Designing a nanobody against a DUF6174 domain

How can a binder grip a surface where charged and oily side chains sit side by side? Covering the oily ones is generally favorable, but covering a charge strips away water that something must replace. This is the problem posed by our target, a DUF6174 domain-containing protein from Bacterioplanoides sp.

Target sequence: MKSSYLMLMLGITTGCSWLAHSPAEAPENYTMRVTQQCFCHPQFSGPFDIEIRQGAPYRAVRSSDGKAIPLSWVGNEVPDLAVIMRRIQQAEAQAAYQLEINWSDEAGIPSSVYIDRSEMIADDEVTYRIENFQRL

Starting nanobody: QVQLVESGGGLVQAGGSLRLSCAASGSTISSYNGGWYRQAPGKERELVAAIRSSGGSTYYADSVKGRFTISRDNAKNTVYLQMNSLKPEDTAVYYCAALNLREFEEYWGQGTQVTVSS

Modelled complex:
């Protein structure tokens, strides 16, 4: 849910309509398998099978054994599509050193995203992989 | 398939030095970023140092900055961690990691124990 309703309803146009790069909206209802790789805590790398319902985590399991993970990880330490799309937009807005997106067969859904924010920092690269995406 | 084997751990007195080696086999790791993690008993595994595949950029945790140096020798297919001015709080199992984030590849070693006595 966007929080800019007052600006839109009152005709306050101080950049709202010109924020064409607002975070892309992830589907409200979907499943996918997500993996992330970084120099970060390995327990969050995945792959995980996650289900989002009405914009919120509904079910999440580790793909290798089907065991449930805490839903509180999803959208935080374990990225959902909303996080990934926001990271893409942030990388573009901040002129990241490299941003590479491979797109899936589903319009607007990436299959992989590689972000390197600064070549001067050895631990700030991340790659997201999205597999088995299905709208619900 | 890449296999990583750490060596160089052991028992050392506070103030001493050790050099850890992470030898890769199966494939070259010249296109991989190298990293060292450590895990003390009862603690989470933490990133200690990282080096880009180019060798030009490094990262160090604040607790080791100025004392530890990560390096690589691609001809020997090896990543190193030089640990100087060791403290008892450096006692941990040290793990090597090799990541190629563009190709979505990640490998880990088995770990080597470092024990620093006071």
């Amino acid at each position: 849910m966007k929080s800019s309703y007052l600006m839109l309803m009152l005709g306050i146009t101080t950049g709202c309509s010109w924020l064409a790069h607002s975070p892309a909206e992830a589907p409200e209802n979907y499943t996918m398998r997500v993996t992330q790789q970084c120099f970060c805590h390995p327990q969050f790398s995945g792959p995980f099978d996650i289900e989002i319902r009405q914009g919120a985590p509904y079910r999440a399991v580790r793909s290798s054994d089907g065991k449930a993970i805490p839903l509180s990880w999803v959208g935080n330490e374990v990225p959902d599509l909303a996080v990934i799309m926001r990271r893409i937009q942030q990388a573009e807005a901040q002129a990241a050193y490299q941003l590479e997106i491979n797109w899936s067969d589903e319009a607007g859904i990436p299959s992989s995203v590689y972000i390197d924010r600064s070549e001067m920092i050895a631990d700030d690269e991340v790659t997201y992989r999205i597999e088995n995406f299905q709208r619900l | 398939q890449v296999q990583l084997v750490e060596s160089g751990g052991g028992l050392v007195q506070a103030g001493g030095s050790l050099r850890l080696s992470c030898a890769a086999s199966g494939s070259t790791i010249s296109s991989y970023n190298g990293g060292w993690y450590r895990q003390a008993p009862g603690k989470e595994r933490e990133l200690v140092a990282a080096i880009r595949s180019s060798g030009g950029s490094t990262y160090y945790a604040d607790s080791v900055k100025g004392r530890f140096t990560i390096s690589r020798d691609n001809a020997k297919n090896t990543v190193y961690l030089q640990m100087n001015s060791l403290k008892p709080e450096d006692t941990a199992v040290y793990y090597c990691a090799a990541l190629n984030l563009r190709e979505f590849e990640e490998y880990w070693g088995q770990g080597t124990q470092v024990t620093v006595s006071s």

Residues are numbered sequentially along each chain, not by an antibody scheme. All structures and binding effects here are model predictions, and experiments might disagree. Each variant is made from, and compared with, the best design so far, called the parent sequence.

Variant 1. The binder's CDR2 residue Tyr59 rests against target Asp123. Its CDR3 residue Leu101 touches target Gln37, Tyr114 and Glu125, with a backbone hydrogen bond to Thr127. With Y59D and L101E, would the binder hold on more firmly? Prediction: no, far less firmly. No reliable complex emerges. Each substitution puts an acid near a target acid, so repulsion is plausible.

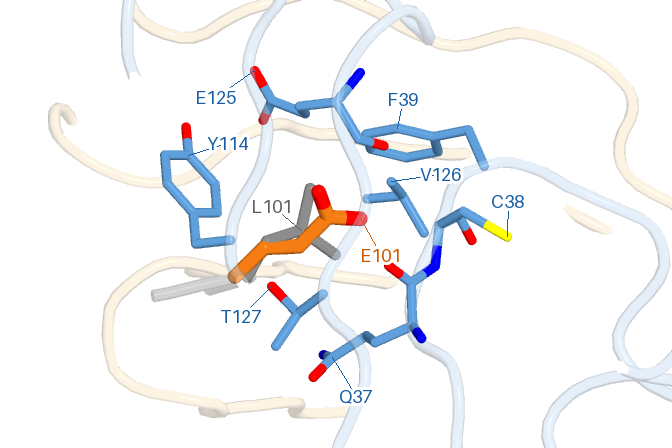
L101E near target Gln37, Tyr114 and Glu125, with the old side chain gray, the new one orange and target residues blue. Throughout, dashed lines are the polar contacts of just the one model drawn; the text goes by what most predictions agree on, which may be fewer bonds.

Variant 2. Binder Gly34 in CDR1 grazes target Phe39. In CDR3, Leu99 meets target Cys38 and Phe39, while Phe104 lies across Thr35, Gln37, Thr127 and Arg129. Would G34T, L99S and F104M change binding? Prediction: yes, it is much weaker. The model cannot place the binder with confidence. Lost nonpolar coverage is a likely cause, though the substitutions cannot be separated.

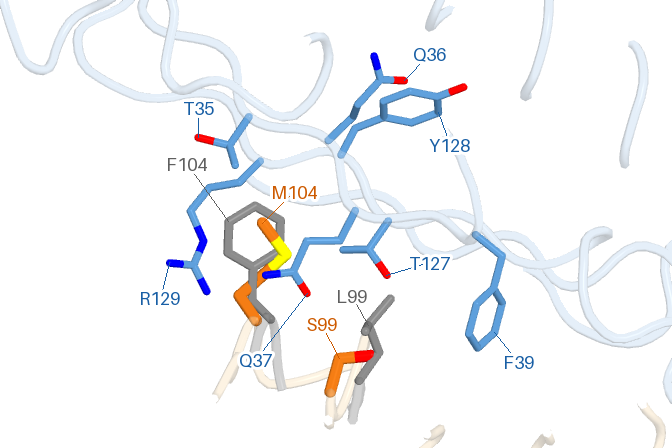
F104M and L99S with target Thr35, Gln37, Phe39 and Arg129.

Variant 3. Binder Leu101 sits among target Gln37, Tyr114 and Glu125. Is binding preserved, improved or reduced by its isomer, L101I? Prediction: improved. Isoleucine keeps those contacts and the backbone bond, and also reaches target Cys38, Phe39 and Val126. Binder Phe104 gains target Gln36, while Leu99 loses Cys38. Branching nearer the backbone probably fits this spot better. L101I enters the parent sequence.

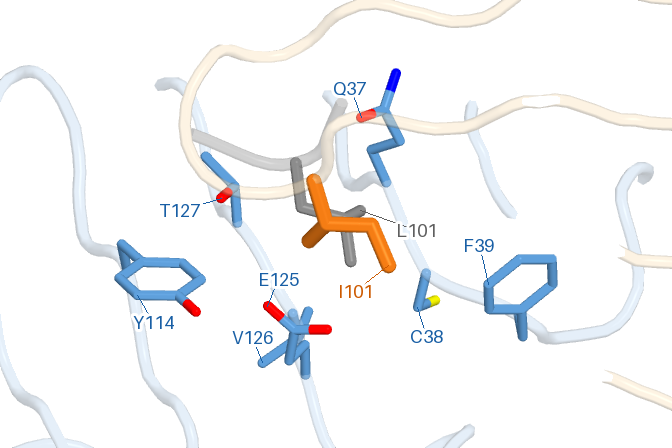
L101I among target Cys38, Phe39, Tyr114 and Val126.

Variant 4. Binder Ser57 in CDR2 hydrogen-bonds to the backbone of target Glu119 and touches Met120, while Phe104 covers the strands around target Gln37. Would S57Y and F104S give a firmer hold? Prediction: no, a looser one. Tyr57 leans on Glu119 and Met120 without the hydrogen bond. Ser104 bonds to target Arg129, which probably cannot repay the ring's lost packing.

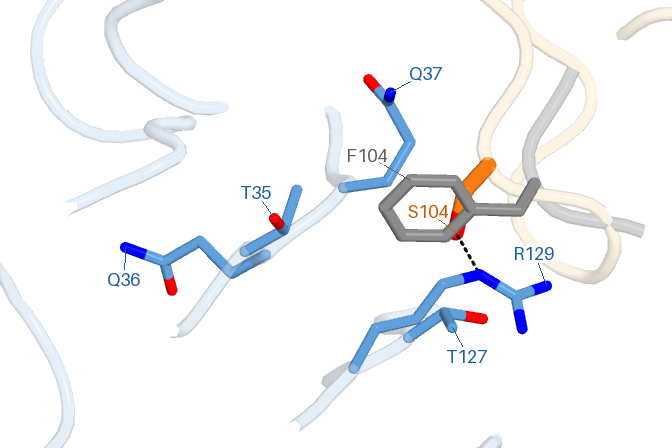
F104S beside target Thr35, Gln37, Thr127 and Arg129.

Variant 5. In CDR3, Ile101 nestles beside target Glu125, Arg102 forms a salt bridge with target Glu100, and the Glu105 backbone bonds to target Gln37. Would the binder behave differently with I101D, R102E and E105D? Prediction: yes, it binds far more weakly. No trustworthy arrangement is found. Acids at 101 and 102 presumably face like charges where there was packing and attraction.

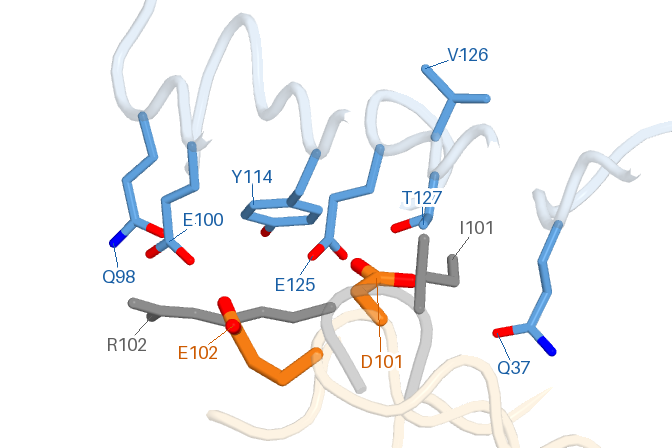
I101D and R102E laid onto the parent's pose, near target Glu100, Tyr114 and Glu125.

Variant 6. Binder Asn33 in CDR1 touches target Phe39 and hydrogen-bonds to Glu125. Arg52 in CDR2 forms salt bridges with target Asp116 and Glu125 and bonds to the backbone of Ser118 and Ile121. Do N33F and R52V preserve, improve or reduce binding? Prediction: greatly reduced. The binder's position becomes uncertain. Neither new side chain can donate hydrogen bonds, which likely leaves the target's acids unsatisfied.

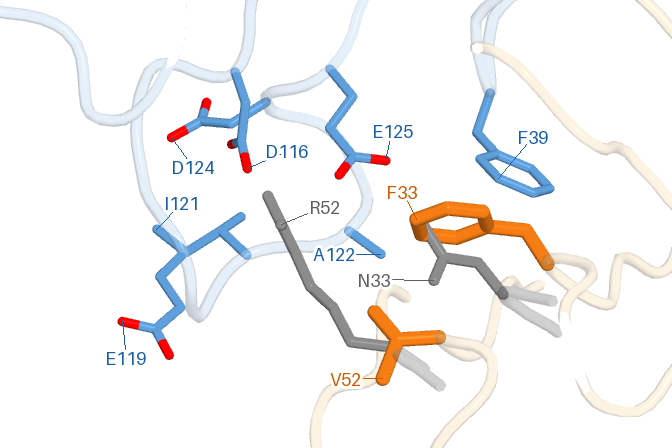
R52V and N33F near target Phe39, Asp116 and Glu125.

Variant 7. Binder Arg52 pairs with target Asp116 and Glu125, and Arg102 engages target Gln98, Glu100 and Tyr114. Would R52D and R102G tighten the grip? Prediction: no, it is far weaker. No dependable complex forms. Both positive charges are gone and an acid faces acids, suggesting that charge pairing matters here.

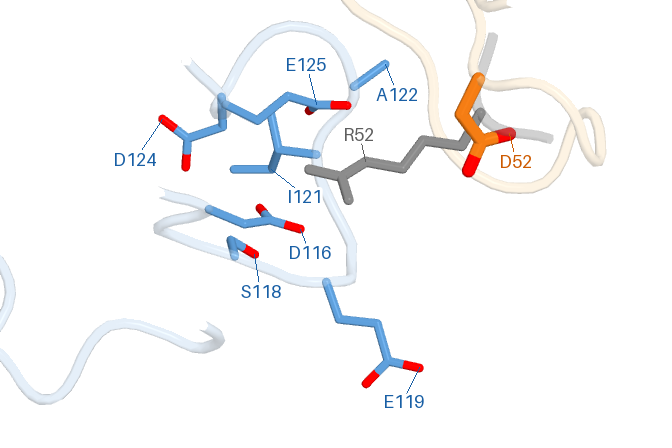
R52D near target Asp116, Asp124 and Glu125.

Variant 8. Binder Thr58 in CDR2 only brushes target Ala122, while Phe104 spans target Thr35, Gln36, Gln37, Thr127 and Arg129. Would T58I and F104H make a difference? Prediction: yes, binding is much weaker. Ile58 remains marginal, His104 keeps only Thr35 and Gln37, and binder Ile101 loses target Tyr114. The smaller, more polar ring may cover the strands poorly.

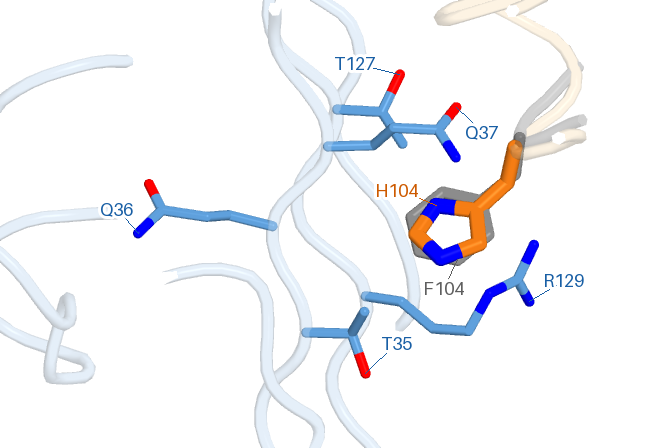
F104H with target Thr35, Gln37, Thr127 and Arg129.

Variant 9. Binder Gly34 skims target Phe39, Ala50 in CDR2 sits against it, and Ser57 bonds to the target's Glu119 backbone. Is binding preserved, improved or reduced after G34R, A50M and S57T? Prediction: sharply reduced. Arg34 adds little contact, Met50 extends to target Ala122, and Thr57 shifts to Ile121 and Ala122, losing its hydrogen bond. Extra bulk may crowd the space around Phe39.

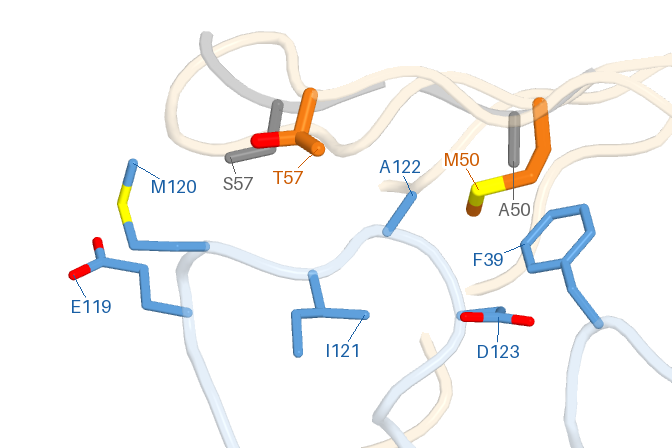
S57T and A50M near target Phe39, Ile121 and Ala122.

Variant 10. Binder Tyr59 lies against target Asp123, and Arg102 contacts target Gln98, Glu100 and Tyr114. With Y59T and R102K, would the binder hold more firmly? Prediction: yes, more firmly. Thr59 hydrogen-bonds to Asp123 and the target's Ala122 backbone. Lys102 keeps the Glu100 salt bridge and Tyr114 contact, and binder Arg52 gains a bridge to target Asp124. Better polar pairing with retained charge may explain it. Both substitutions are kept.

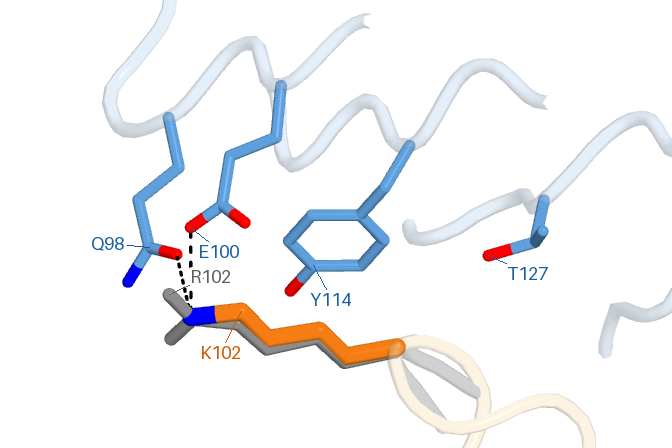
R102K beside target Gln98, Glu100 and Tyr114.

Variant 11. Binder Asn33 contacts target Phe39 and Glu125, whereas Ser54 and Gly55 in CDR2 have no lasting partners. Would N33G, S54N and G55N alter binding? Prediction: yes, it is stronger. Gly33 gives up the Glu125 bond and Asn54 only grazes target Glu119, but Asn55 and Arg52 now bond to the Glu119 backbone. Binder Ser57 loses that bond, and Arg52 its Asp124 bridge. CDR2 may seat better overall, though the contacts are mixed. All three substitutions carry forward.

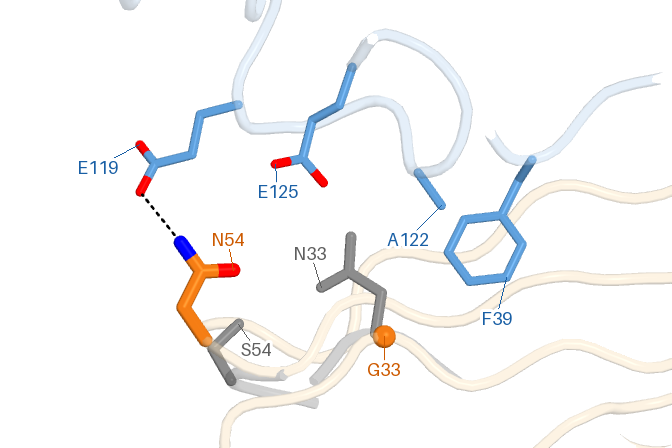
N33G and S54N near target Phe39, Glu119 and Glu125.

Variant 12. Binder Ile51 and Thr58 in CDR2 lightly touch target Ala122, while Ile101 fills the space by target Phe39, Tyr114 and Glu125. Do I51L, T58V and I101E preserve, improve or reduce binding? Prediction: greatly reduced. The model settles on no credible placement. As in variants 1 and 5, an acid at 101 is suspect, although it never appears alone.

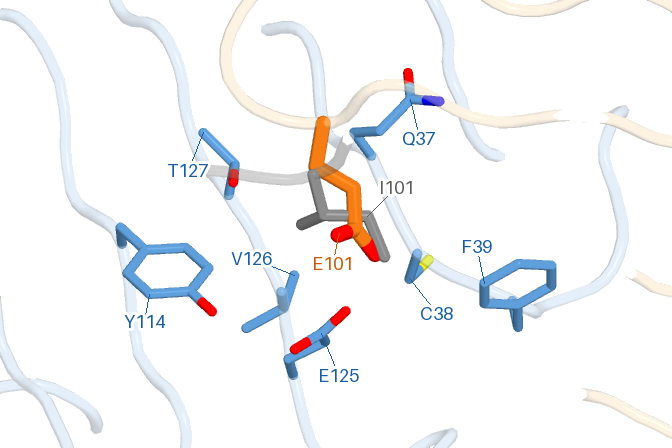
I101E among target Phe39, Tyr114 and Glu125.

Variant 13. Binder Thr58 has only a glancing contact with target Ala122, and Glu103 in CDR3 has no stable partner. Would T58S and E103R give a firmer hold? Prediction: yes, firmer. Ser58 stays marginal, Arg103 just brushes target Arg129, and binder Ser57 gains a bond to the target's Met120 backbone. The new side chains' contacts explain little; added positive charge may suit this acidic site. Both join the parent sequence.

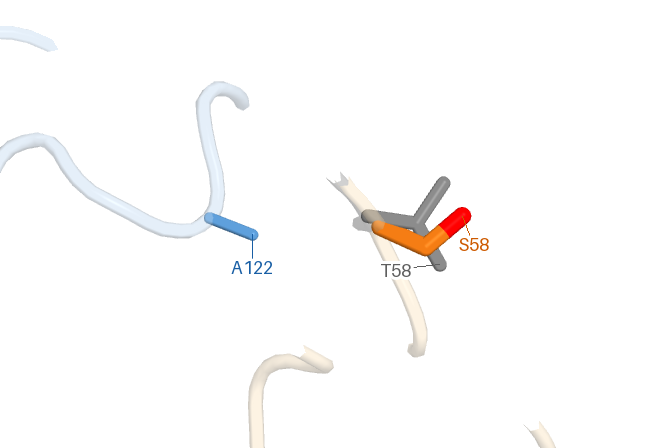
T58S beside target Ala122.

Variant 14. Binder Ile51 skims target Ala122, and Asn55 bonds to the target's Glu119 backbone. Would I51W and N55I change binding? Prediction: yes, it is far weaker. Ile55 trades the hydrogen bond for contact with target Met120, and Trp51 gains little. Binder framework residue Tyr37 loses target Phe39 and its bond to the Cys40 backbone, so the bulky tryptophan may be disturbing neighboring contacts.

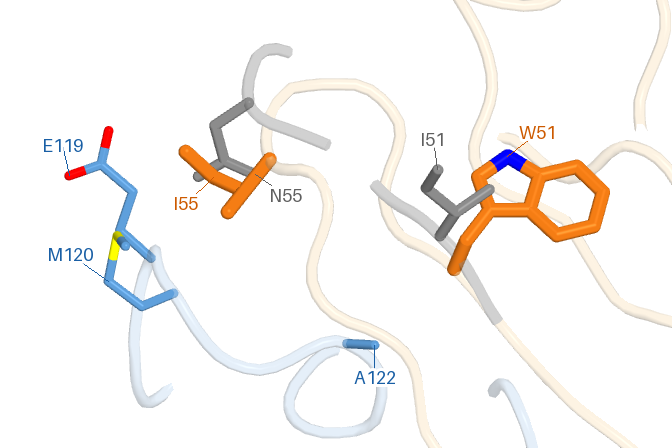
N55I and I51W near target Glu119, Met120 and Ala122.

Variant 15. Binder Phe104 covers target Thr35, Gln37, Thr127 and Arg129, and the Glu105 backbone bonds to Gln37. Is binding preserved, improved or reduced with F104W and E105S? Prediction: much reduced. Trp104 adds target Gln36 and Tyr128, but Ser105 loses the backbone bond, as do binder Tyr37 and Ser57 with target Cys40 and Met120. The larger ring may gain local contact by displacing the rest.

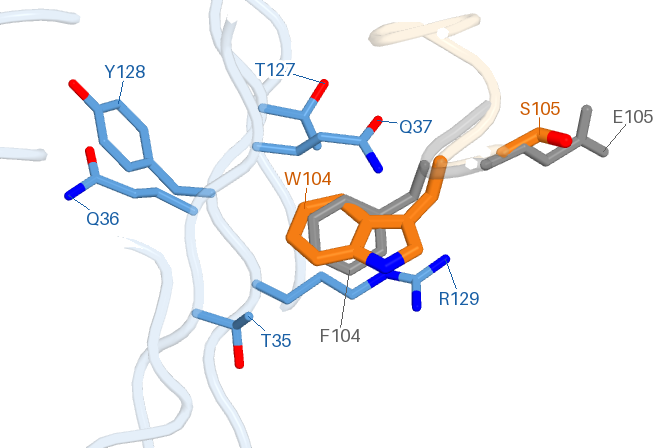
F104W and E105S with target Gln36, Gln37, Tyr128 and Arg129.

Variant 16. Binder Ile101 and Phe104 both lie against the target's strands, sharing Gln37 and Thr127. With I101N and F104A, would the binder hold more firmly? Prediction: no, far less firmly. No convincing complex is obtained. Making one side chain polar and shortening the other probably removes much of CDR3's hydrophobic grip.

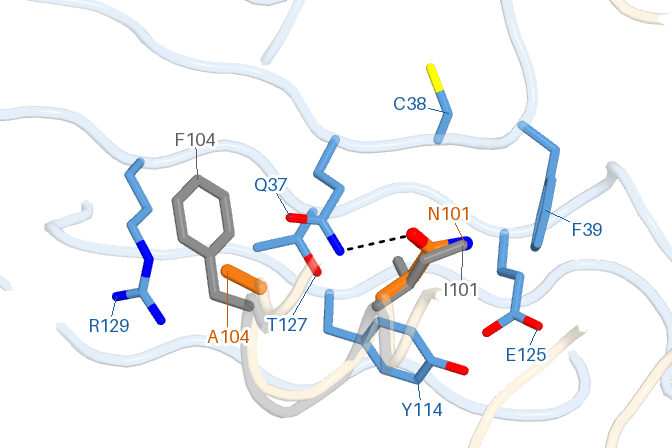
I101N and F104A near target Gln37, Phe39, Tyr114 and Thr127.

The best design overall is variant 13, which carries N33G, S54N, G55N, T58S, Y59T, L101I, R102K and E103R. It is predicted to bind far better than the starting nanobody, with a confidently modelled interface.

Final sequence: QVQLVESGGGLVQAGGSLRLSCAASGSTISSYGGGWYRQAPGKERELVAAIRSNNGSSTYADSVKGRFTISRDNAKNTVYLQMNSLKPEDTAVYYCAALNIKRFEEYWGQGTQVTVSS

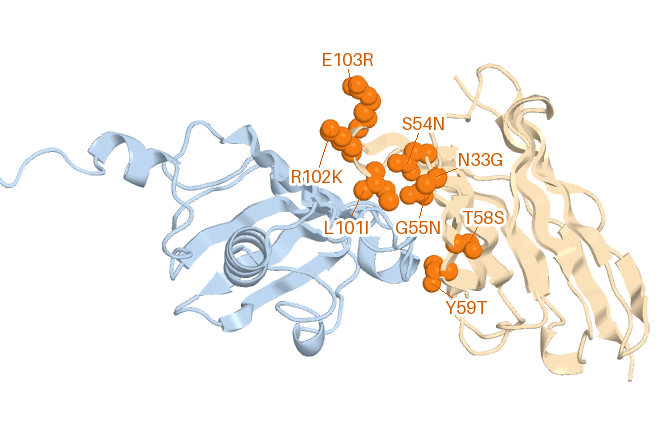
The final complex, with the target pale blue, the binder pale orange and side chains that differ from the start as orange spheres.

So what does this target want? The predictions favor nonpolar cover for target Phe39, supplied by binder Tyr37, Leu47, Ala50, Leu99 and Ile101. On the target's strands they favor isoleucine over leucine at binder position 101, the only substitution tested alone, and phenylalanine at 104.

For the target's acids, they favor positive partners: binder Arg52 for Asp116 and Glu125, and lysine or arginine at 102 for Glu100. Along the target loop from Glu119 to Asp123, they favor compact polar side chains such as binder Asn55, Ser57 and Thr59.

The predictions argue against acids at binder positions 52, 59, 101 and 102, extra bulk at 34, 50 and 51, and replacing Phe104. Each of these warnings rests on combined substitutions, so none is established for a single position.